User: The target is H/ACA ribonucleoprotein complex subunit 2, with this sequence: MEISERATPLADDTLSKELTNLVTSCSTQKQVKKGANEATKALNRGLAEIIIIAADTTPLEIVLHLPLLCEDKNVPYVFVSSKKDLGRACGTSRNVVAVAIVKNDRSNQTEKIKNIKDKCERLFINA

The starting binder is this nanobody: QVQLQESGGGLVQAGGSLRLSCAASGNTDPDDDVGWYRQAPGKEREFVAAIFALDITVYADSVKGRFTISRDNAKNTVYLQMNSLKPEDTAVYYCASDDWYYWGQGTQVTVSS

Here is the predicted structure of the unmutated complex.
């Protein structure tokens, strides 16, 4: 499976498992928007907490507006390697090329989301 | 619950132009994504262009500068303006919506030398 250099930052195996677990948990709380267009709308509406993008999207260009929009909206984003795994985390057998984790003040996932946002933001920092 | 219908295909000489239309009906949203894909005989379907919410547009490298995607929300229609056509653009062109869930039946574009 070939991963483009443009798919940066790319989550390592540990963070990828944390991200997919968060997606699954947030899906039960109605905090997941599936798809590149739904992620775009969530970002535009100021609802997105985290954007997760599949690096094996073919062609990658169909998701590359998401990093730019995230940077403009100051929303953390990260690539994971597999659109199939991301789909499975959302509870579907279909491939999912991007998801948005969205705000929900009543969610029991708030601390987990905060911790993962911090990890994603650190991927951009030269330590 | 969305139905997509392509139109505007045909035979054109190299260097010519065509405009394809993708008309949407059913439970439509003006912010829905719409993409154009094409498939030549014996080849896999390939991405051509897409328009997303906020009128964000994306193009395959092979068509940048020649093709333009646009939308008319009053008509629930997305257009693909194809200029400077080449024989390698010959294919059946499909429109798709909702992260590739809904597909039209396709319209043939043939570009002669």
């Amino acid at each position: 499976m070939e991963i483009s250099e443009r798919a940066t930052p790319l989550a390592d195996d540990t963070l990828s498992k944390e991200l997919t677990n968060l997606v699954t948990s947030c899906s039960t709380q109605k905090q997941v928007k599936k798809g590149a267009n739904e992620a775009t709308k969530a970002l535009n509406r100021g609802l997105a907490e985290i954007i997760i993008i599949a690096a094996d999207t073919t062609p990658l260009e169909i998701v590359l507006h998401l990093p730019l929009l995230c940077e403009d909206k100051n929303v953390p984003y990260v690539f994971v390697s597999s659109k199939k795994d991301l789909g499975r985390a959302c509870g579907t057998s279909r491939n999912v090329v991007a998801v948005a984790i969205v705000k929900n003040d009543r969610s029991n996932q708030t601390e987990k989301i905060k911790n993962i946002k911090d990890k994603c933001e650190r991927l951009f920092i030269n330590a | 619950q969305v139905q997509l219908q392509e139109s505007g295909g045909g035979l054109v000489q190299a260097g010519g132009s065509l405009r394809l239309s993708c008309a949407a009906s059913g439970n439509t949203d003006p912010d829905d994504d719409v993409g154009w894909y094409r498939q030549a005989p014996g080849k896999e379907r390939e991405f051509v262009a897409a328009i997303f919410a906020l009128d964000i547009t994306v193009y395959a490298d092979s068509v940048k500068g020649r093709f333009t995607i646009s939308r008319d929300n009053a008509k629930n229609t997305v257009y693909l303006q194809m200029n400077s056509l080449k024989p390698e653009d010959t294919a059946v062109y499909y429109c798709a919506s909702d992260d590739w869930y809904y597909w039209g039946q396709g319209t043939q574009v043939t570009v002669s030398s």

Where do they meet?

Reply: The site spans the target's helical residues Ala36, Asn37, Thr40, Lys41, Asn44, Arg45, Glu61, Ile62 and His65, plus Thr58, Pro59 and Arg94 in loops. All structures and binding effects here are predicted, not measured. Numbering runs sequentially along each chain, without an antibody scheme. Each mutant is compared with the template, the best design so far.

User: The binder's Leu54, in CDR2, touches target Asn44. What does L54F do?

Reply: It is expected to hurt. The ring keeps target Asn44 and reaches Lys41, and new contacts form elsewhere. These gains don't explain the loss, though a rigid ring may suit this polar surface less well than leucine.

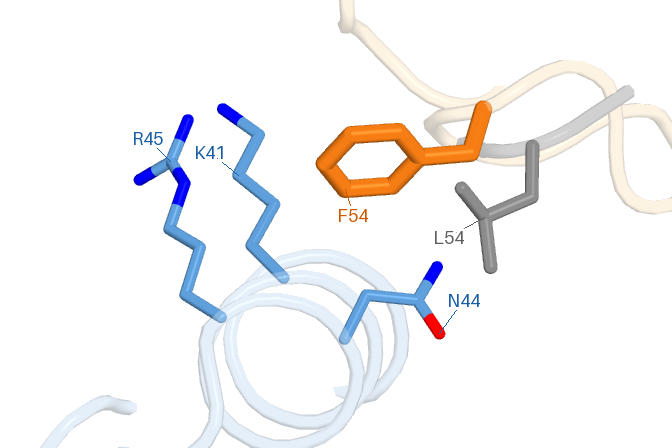
L54F beside target Lys41, Asn44 and Arg45, with the old side chain gray, the new one orange and target residues blue. Dashes in these pictures mark polar contacts in a single prediction; only those that persist from model to model count as bonds in the text.

User: And V58W? The binder's Val58, also in CDR2, rests against target Glu61.

Reply: Predicted binding is greatly reduced, and the nanobody cannot be placed reliably. Tryptophan is probably too large to fit against this helix.

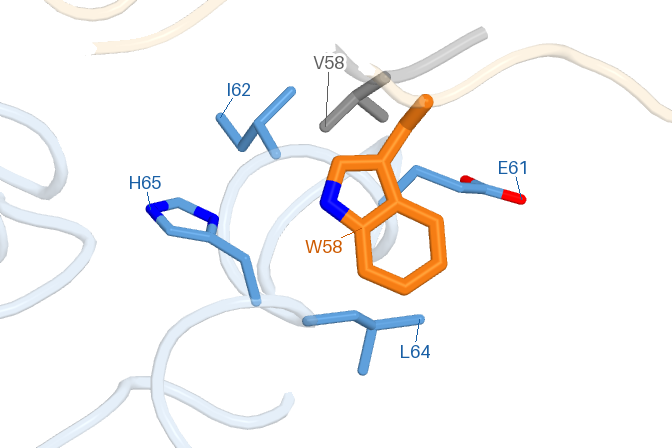
V58W with target Glu61, Ile62, Leu64 and His65.

User: The binder's Ala53, in CDR2, touches target Lys41 and hydrogen-bonds to Asn37 through a backbone group. What about A53S?

Reply: The modelled interaction gets much weaker, with no dependable binding arrangement. Serine adds only a hydroxyl, so the spot may be too tight for it or offer it no hydrogen-bond partner.

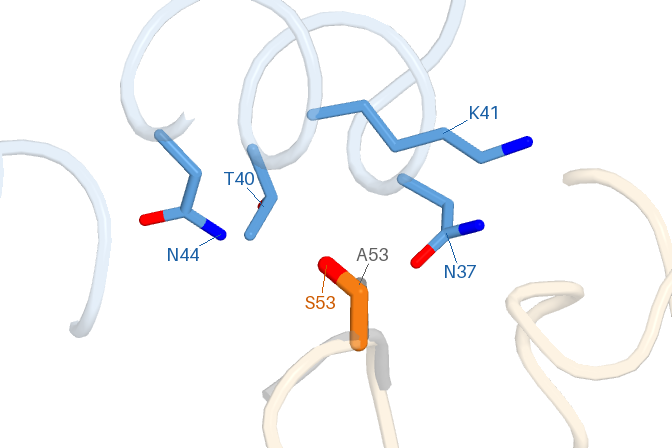
A53S with target Asn37, Thr40, Lys41 and Asn44.

User: In CDR1, the binder's Asp29 forms a salt bridge with target Lys41. How does D29A fare?

Reply: Predicted binding is improved, and this mutant becomes the template. Ala29 makes no lasting contact, but the binder's Asp31 now forms the salt bridge with Lys41. The two aspartates may have been competing for one lysine, with Asp31 the better-placed partner.

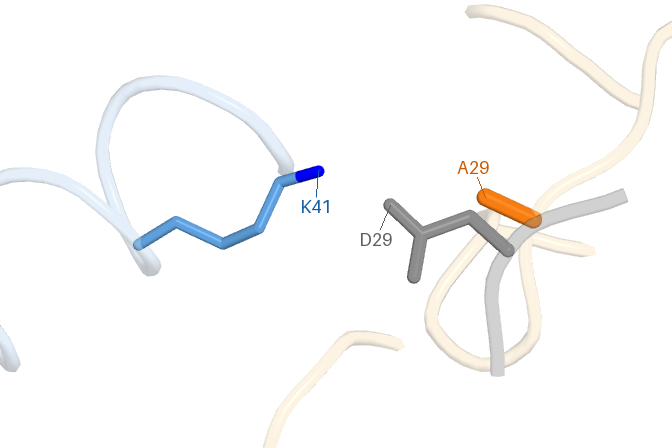
D29A with target Lys41.

User: The binder's Asp99, in CDR3, touches target Gly35. What happens with D99Y?

Reply: The modelled interaction gets weaker. Tyrosine reaches target Thr57, Ile62 and Val97, but the binder's Phe52 loses target Asn37 and its Trp100 loses Val97. The ring seems to gain its contacts by displacing other residues.

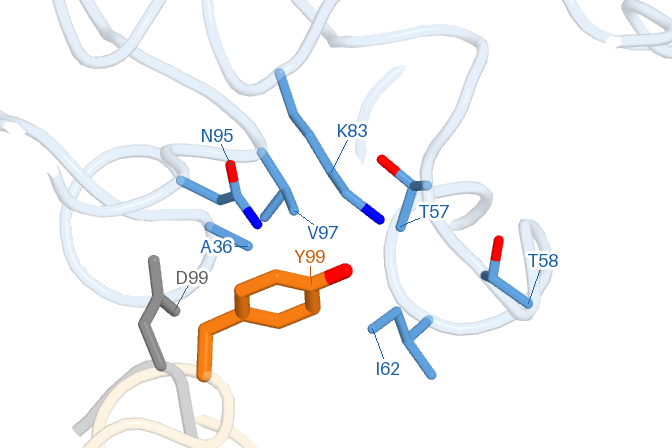
D99Y with target Ala36, Thr57, Thr58, Ile62, Lys83, Asn95 and Val97.

User: What about Y101W, where the binder's CDR3 tyrosine lies against target Arg94?

Reply: Predicted binding is essentially unchanged, so the template stays. Tryptophan keeps the Arg94 contact, and the binder's Asp98 gains a backbone hydrogen bond to that arginine, while its Trp100 loses target Val97. Either aromatic ring can plausibly lie along an arginine.

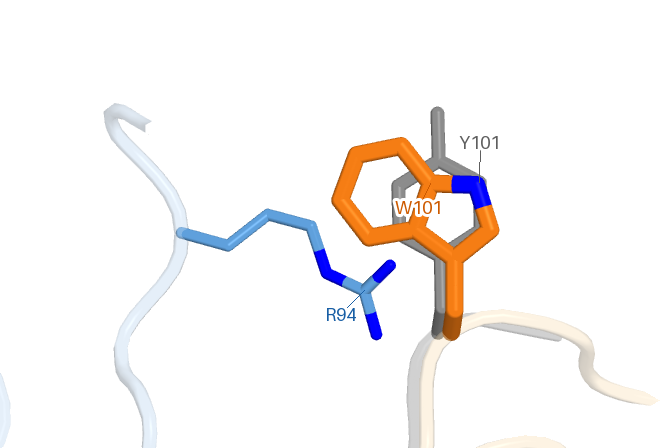
Y101W with target Arg94.

User: Back at the binder's Ala53, next to target Asn37 and Lys41, what does A53L do?

Reply: It is expected to hurt badly, and no trustworthy complex emerges. With both a polar and a nonpolar replacement faring poorly, lack of room is the likeliest reason.

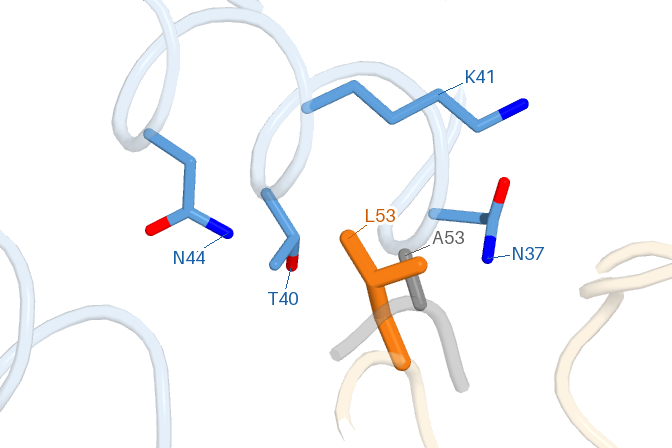
A53L with target Asn37, Thr40, Lys41 and Asn44.

User: The binder's Asp31 has a backbone hydrogen bond with target Asn37, and it rests against Lys41, forming that salt bridge. How about D31L?

Reply: Predicted binding is sharply reduced, and the docking becomes uncertain. Leucine is similar in size but uncharged, which probably leaves the lysine without a good partner.

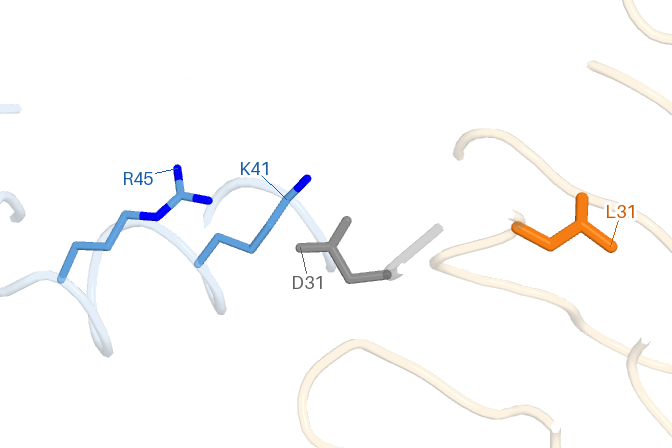
D31L, laid onto the template's pose, with target Lys41 and Arg45.

User: And D31T, putting a small polar residue at that same contact with target Asn37 and Lys41?

Reply: The modelled interaction gets far weaker, again without a reliable placement. A hydroxyl apparently cannot stand in for the carboxylate.

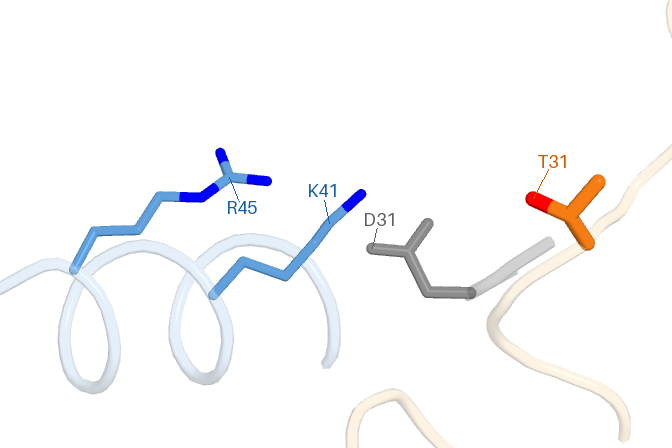
D31T, laid onto the template's pose, with target Lys41 and Arg45.

User: What if D31Y replaces that salt-bridging aspartate with a ring?

Reply: This is expected to hurt a great deal, and the binding geometry is unresolved. Aromatic rings can interact with lysine, but here that seems no substitute for a negative charge.

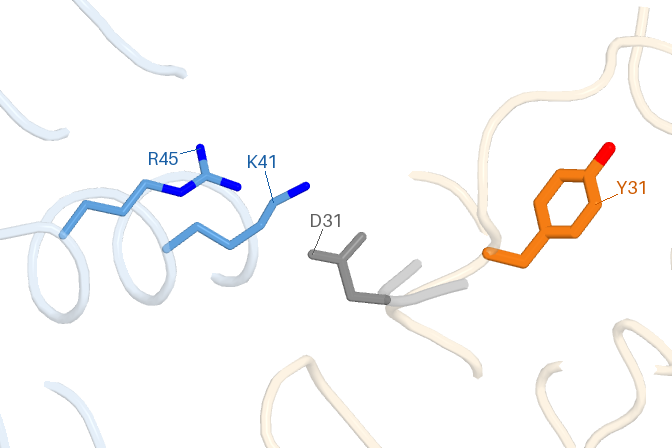
D31Y, laid onto the template's pose, with target Lys41 and Arg45.

User: The binder's Ala53 still meets target Asn37 and Lys41. What does A53S do now that the template carries D29A?

Reply: Predicted binding is again greatly reduced, with no credible placement. The result holds with or without the binder's Asp29, suggesting a local need for a very small side chain.

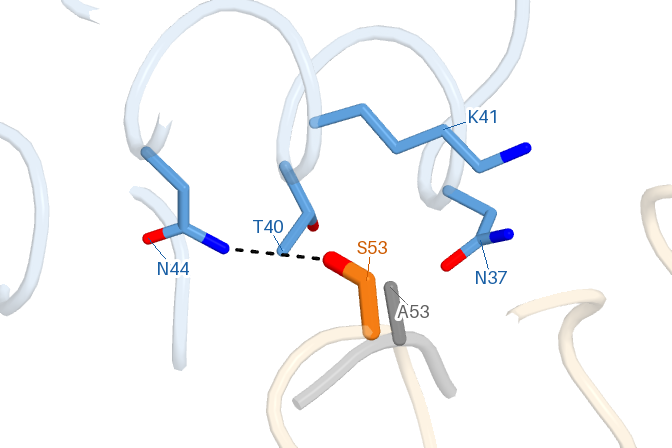
A53S with target Asn37, Thr40, Lys41 and Asn44.

User: V58R puts a positive charge where the binder's valine touches target Glu61. What is the result?

Reply: The modelled interaction gets much weaker, and the complex is too uncertain to show whether a salt bridge forms. As with tryptophan, size probably matters more than any favorable chemistry.

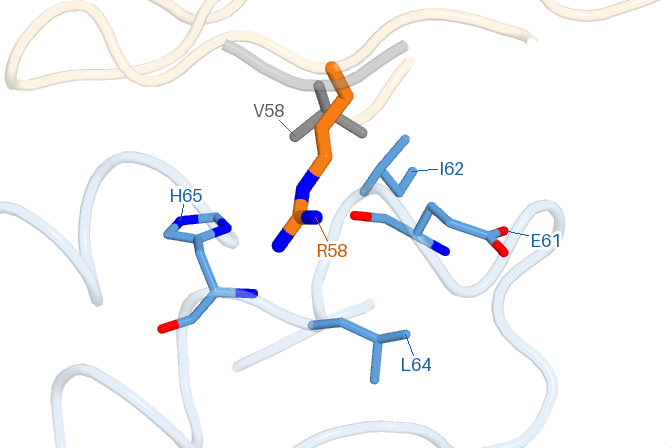
V58R with target Glu61, Ile62, Leu64 and His65.

User: How does D99L fare, replacing the binder's aspartate beside target Gly35?

Reply: Predicted binding is reduced. Leucine touches target Val97, while the binder's Trp100 loses that contact. Like tyrosine, it suggests that hydrophobic bulk sits poorly in this part of CDR3.

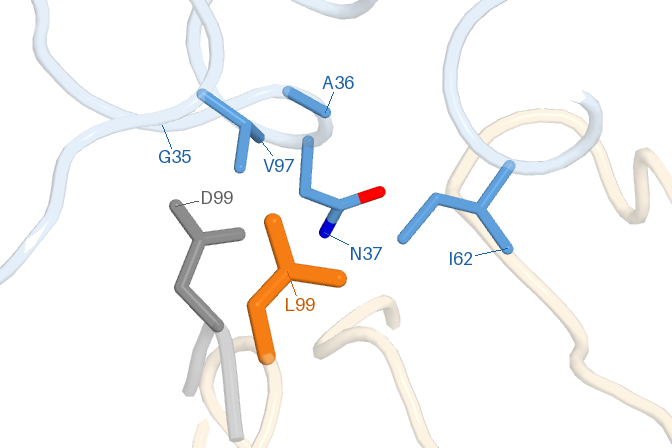
D99L with target Gly35, Ala36, Asn37, Ile62 and Val97.

User: The binder's Asp33, in CDR1, lies against target Asn37. What about D33T?

Reply: It is expected to hurt severely, leaving no dependable model of the complex. Threonine removes the carboxylate and branches close to the backbone, and either change could disturb the fit around Asn37.

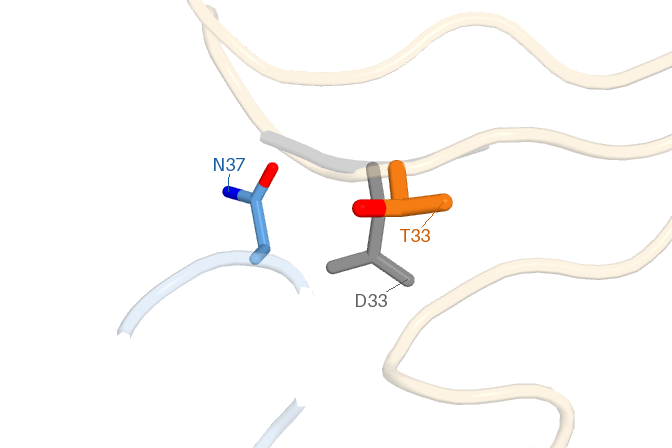
D33T with target Asn37.

User: And D33S, at the same contact with target Asn37?

Reply: The modelled interaction gets weaker, though less so than with threonine. Serine still touches Asn37, and the binder's Asp98 gains a backbone hydrogen bond to target Arg94, while its Trp100 loses Val97. Together, the two mutants suggest that aspartate's charge or shape matters and that branching adds a penalty.

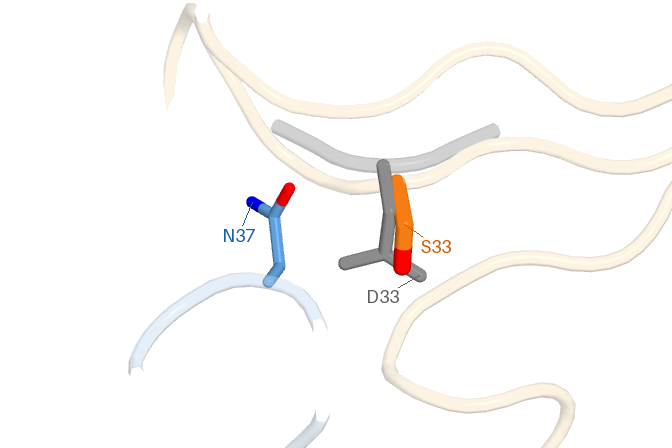
D33S with target Asn37.

User: What does D99G do, removing the binder side chain that touches target Gly35?

Reply: It is expected to help, and it joins D29A in the template. Gly99 has no stable contact, and the binder's Trp100 leaves target Ile62 and Val97. The binder's Asp61 also no longer sits near the like-charged target Glu61, but that happens with D99Y and D99L too, so it cannot explain the gain alone. Glycine may let CDR3 settle with less crowding or strain.

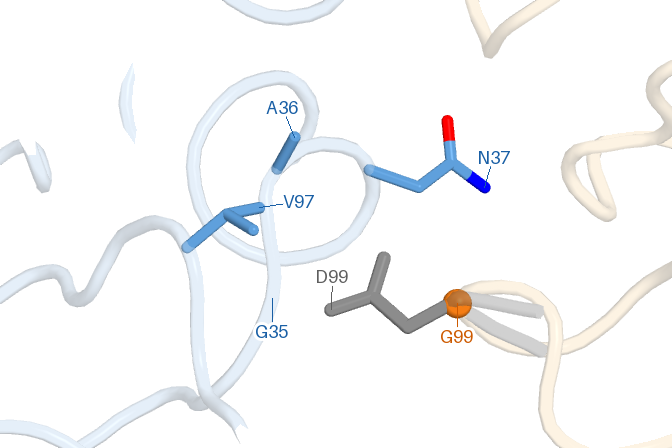
D99G with target Gly35, Ala36, Asn37 and Val97.

User: On this template, the binder's Asp31 still engages target Asn37 and Lys41. What happens with D31W?

Reply: Predicted binding is greatly reduced. Trp31 makes no persistent contact with the target, and the binder's Phe52 loses target Ile62. The binder's Asp32 takes over the salt bridge to Lys41, but apparently cannot make up for losing Asp31.

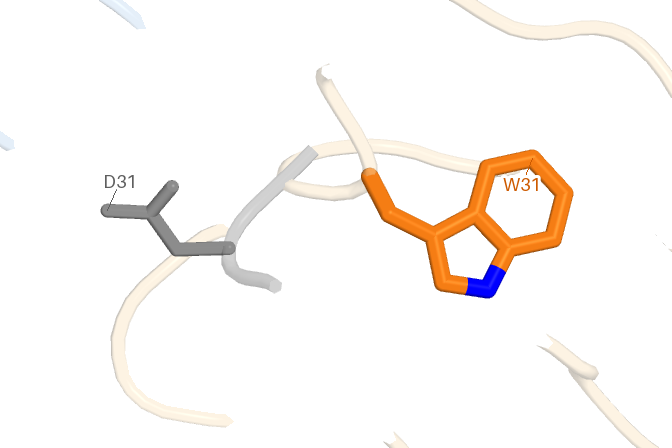
D31W, with the old binder laid onto the new pose and no target residue close enough to be drawn.

User: Which design comes out best overall?

Reply: The one carrying D29A and D99G. Its predicted binding is greatly improved over the start, and its interface is modelled with confidence. Its sequence is: QVQLQESGGGLVQAGGSLRLSCAASGNTAPDDDVGWYRQAPGKEREFVAAIFALDITVYADSVKGRFTISRDNAKNTVYLQMNSLKPEDTAVYYCASDGWYYWGQGTQVTVSS

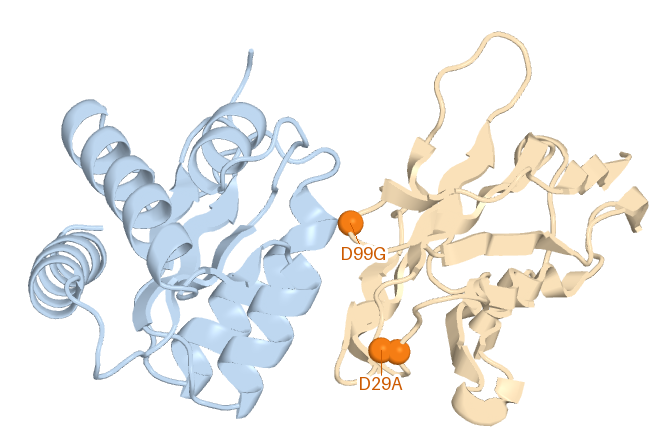
The whole final complex, with the target pale blue, the binder pale orange and the side chains that differ from the start as orange spheres.

User: So what does this target want from a binder?

Reply: The predictions favor a close fit around target Asn37 and Lys41. On the binder, that means Asp31 for the salt bridge, Asp33 beside Asn37 and tiny Ala53 against the helix. Binder Leu54 covers target Thr40 and Asn44, and compact Val58 meets target Glu61. An aromatic residue at binder position 101, tyrosine or tryptophan, lies against target Arg94.

The binder's Phe47, Phe52 and Ile56 supply hydrophobic contact across target Pro59, Ile62 and His65, though no mutant tests them.

The predictions also favor alanine at binder position 29 and glycine at 99, even though neither keeps a target contact. They argue against replacing Asp31 or Asp33, and against adding bulk at 53, 54, 58 or 99, even where the larger side chain touches more of the target.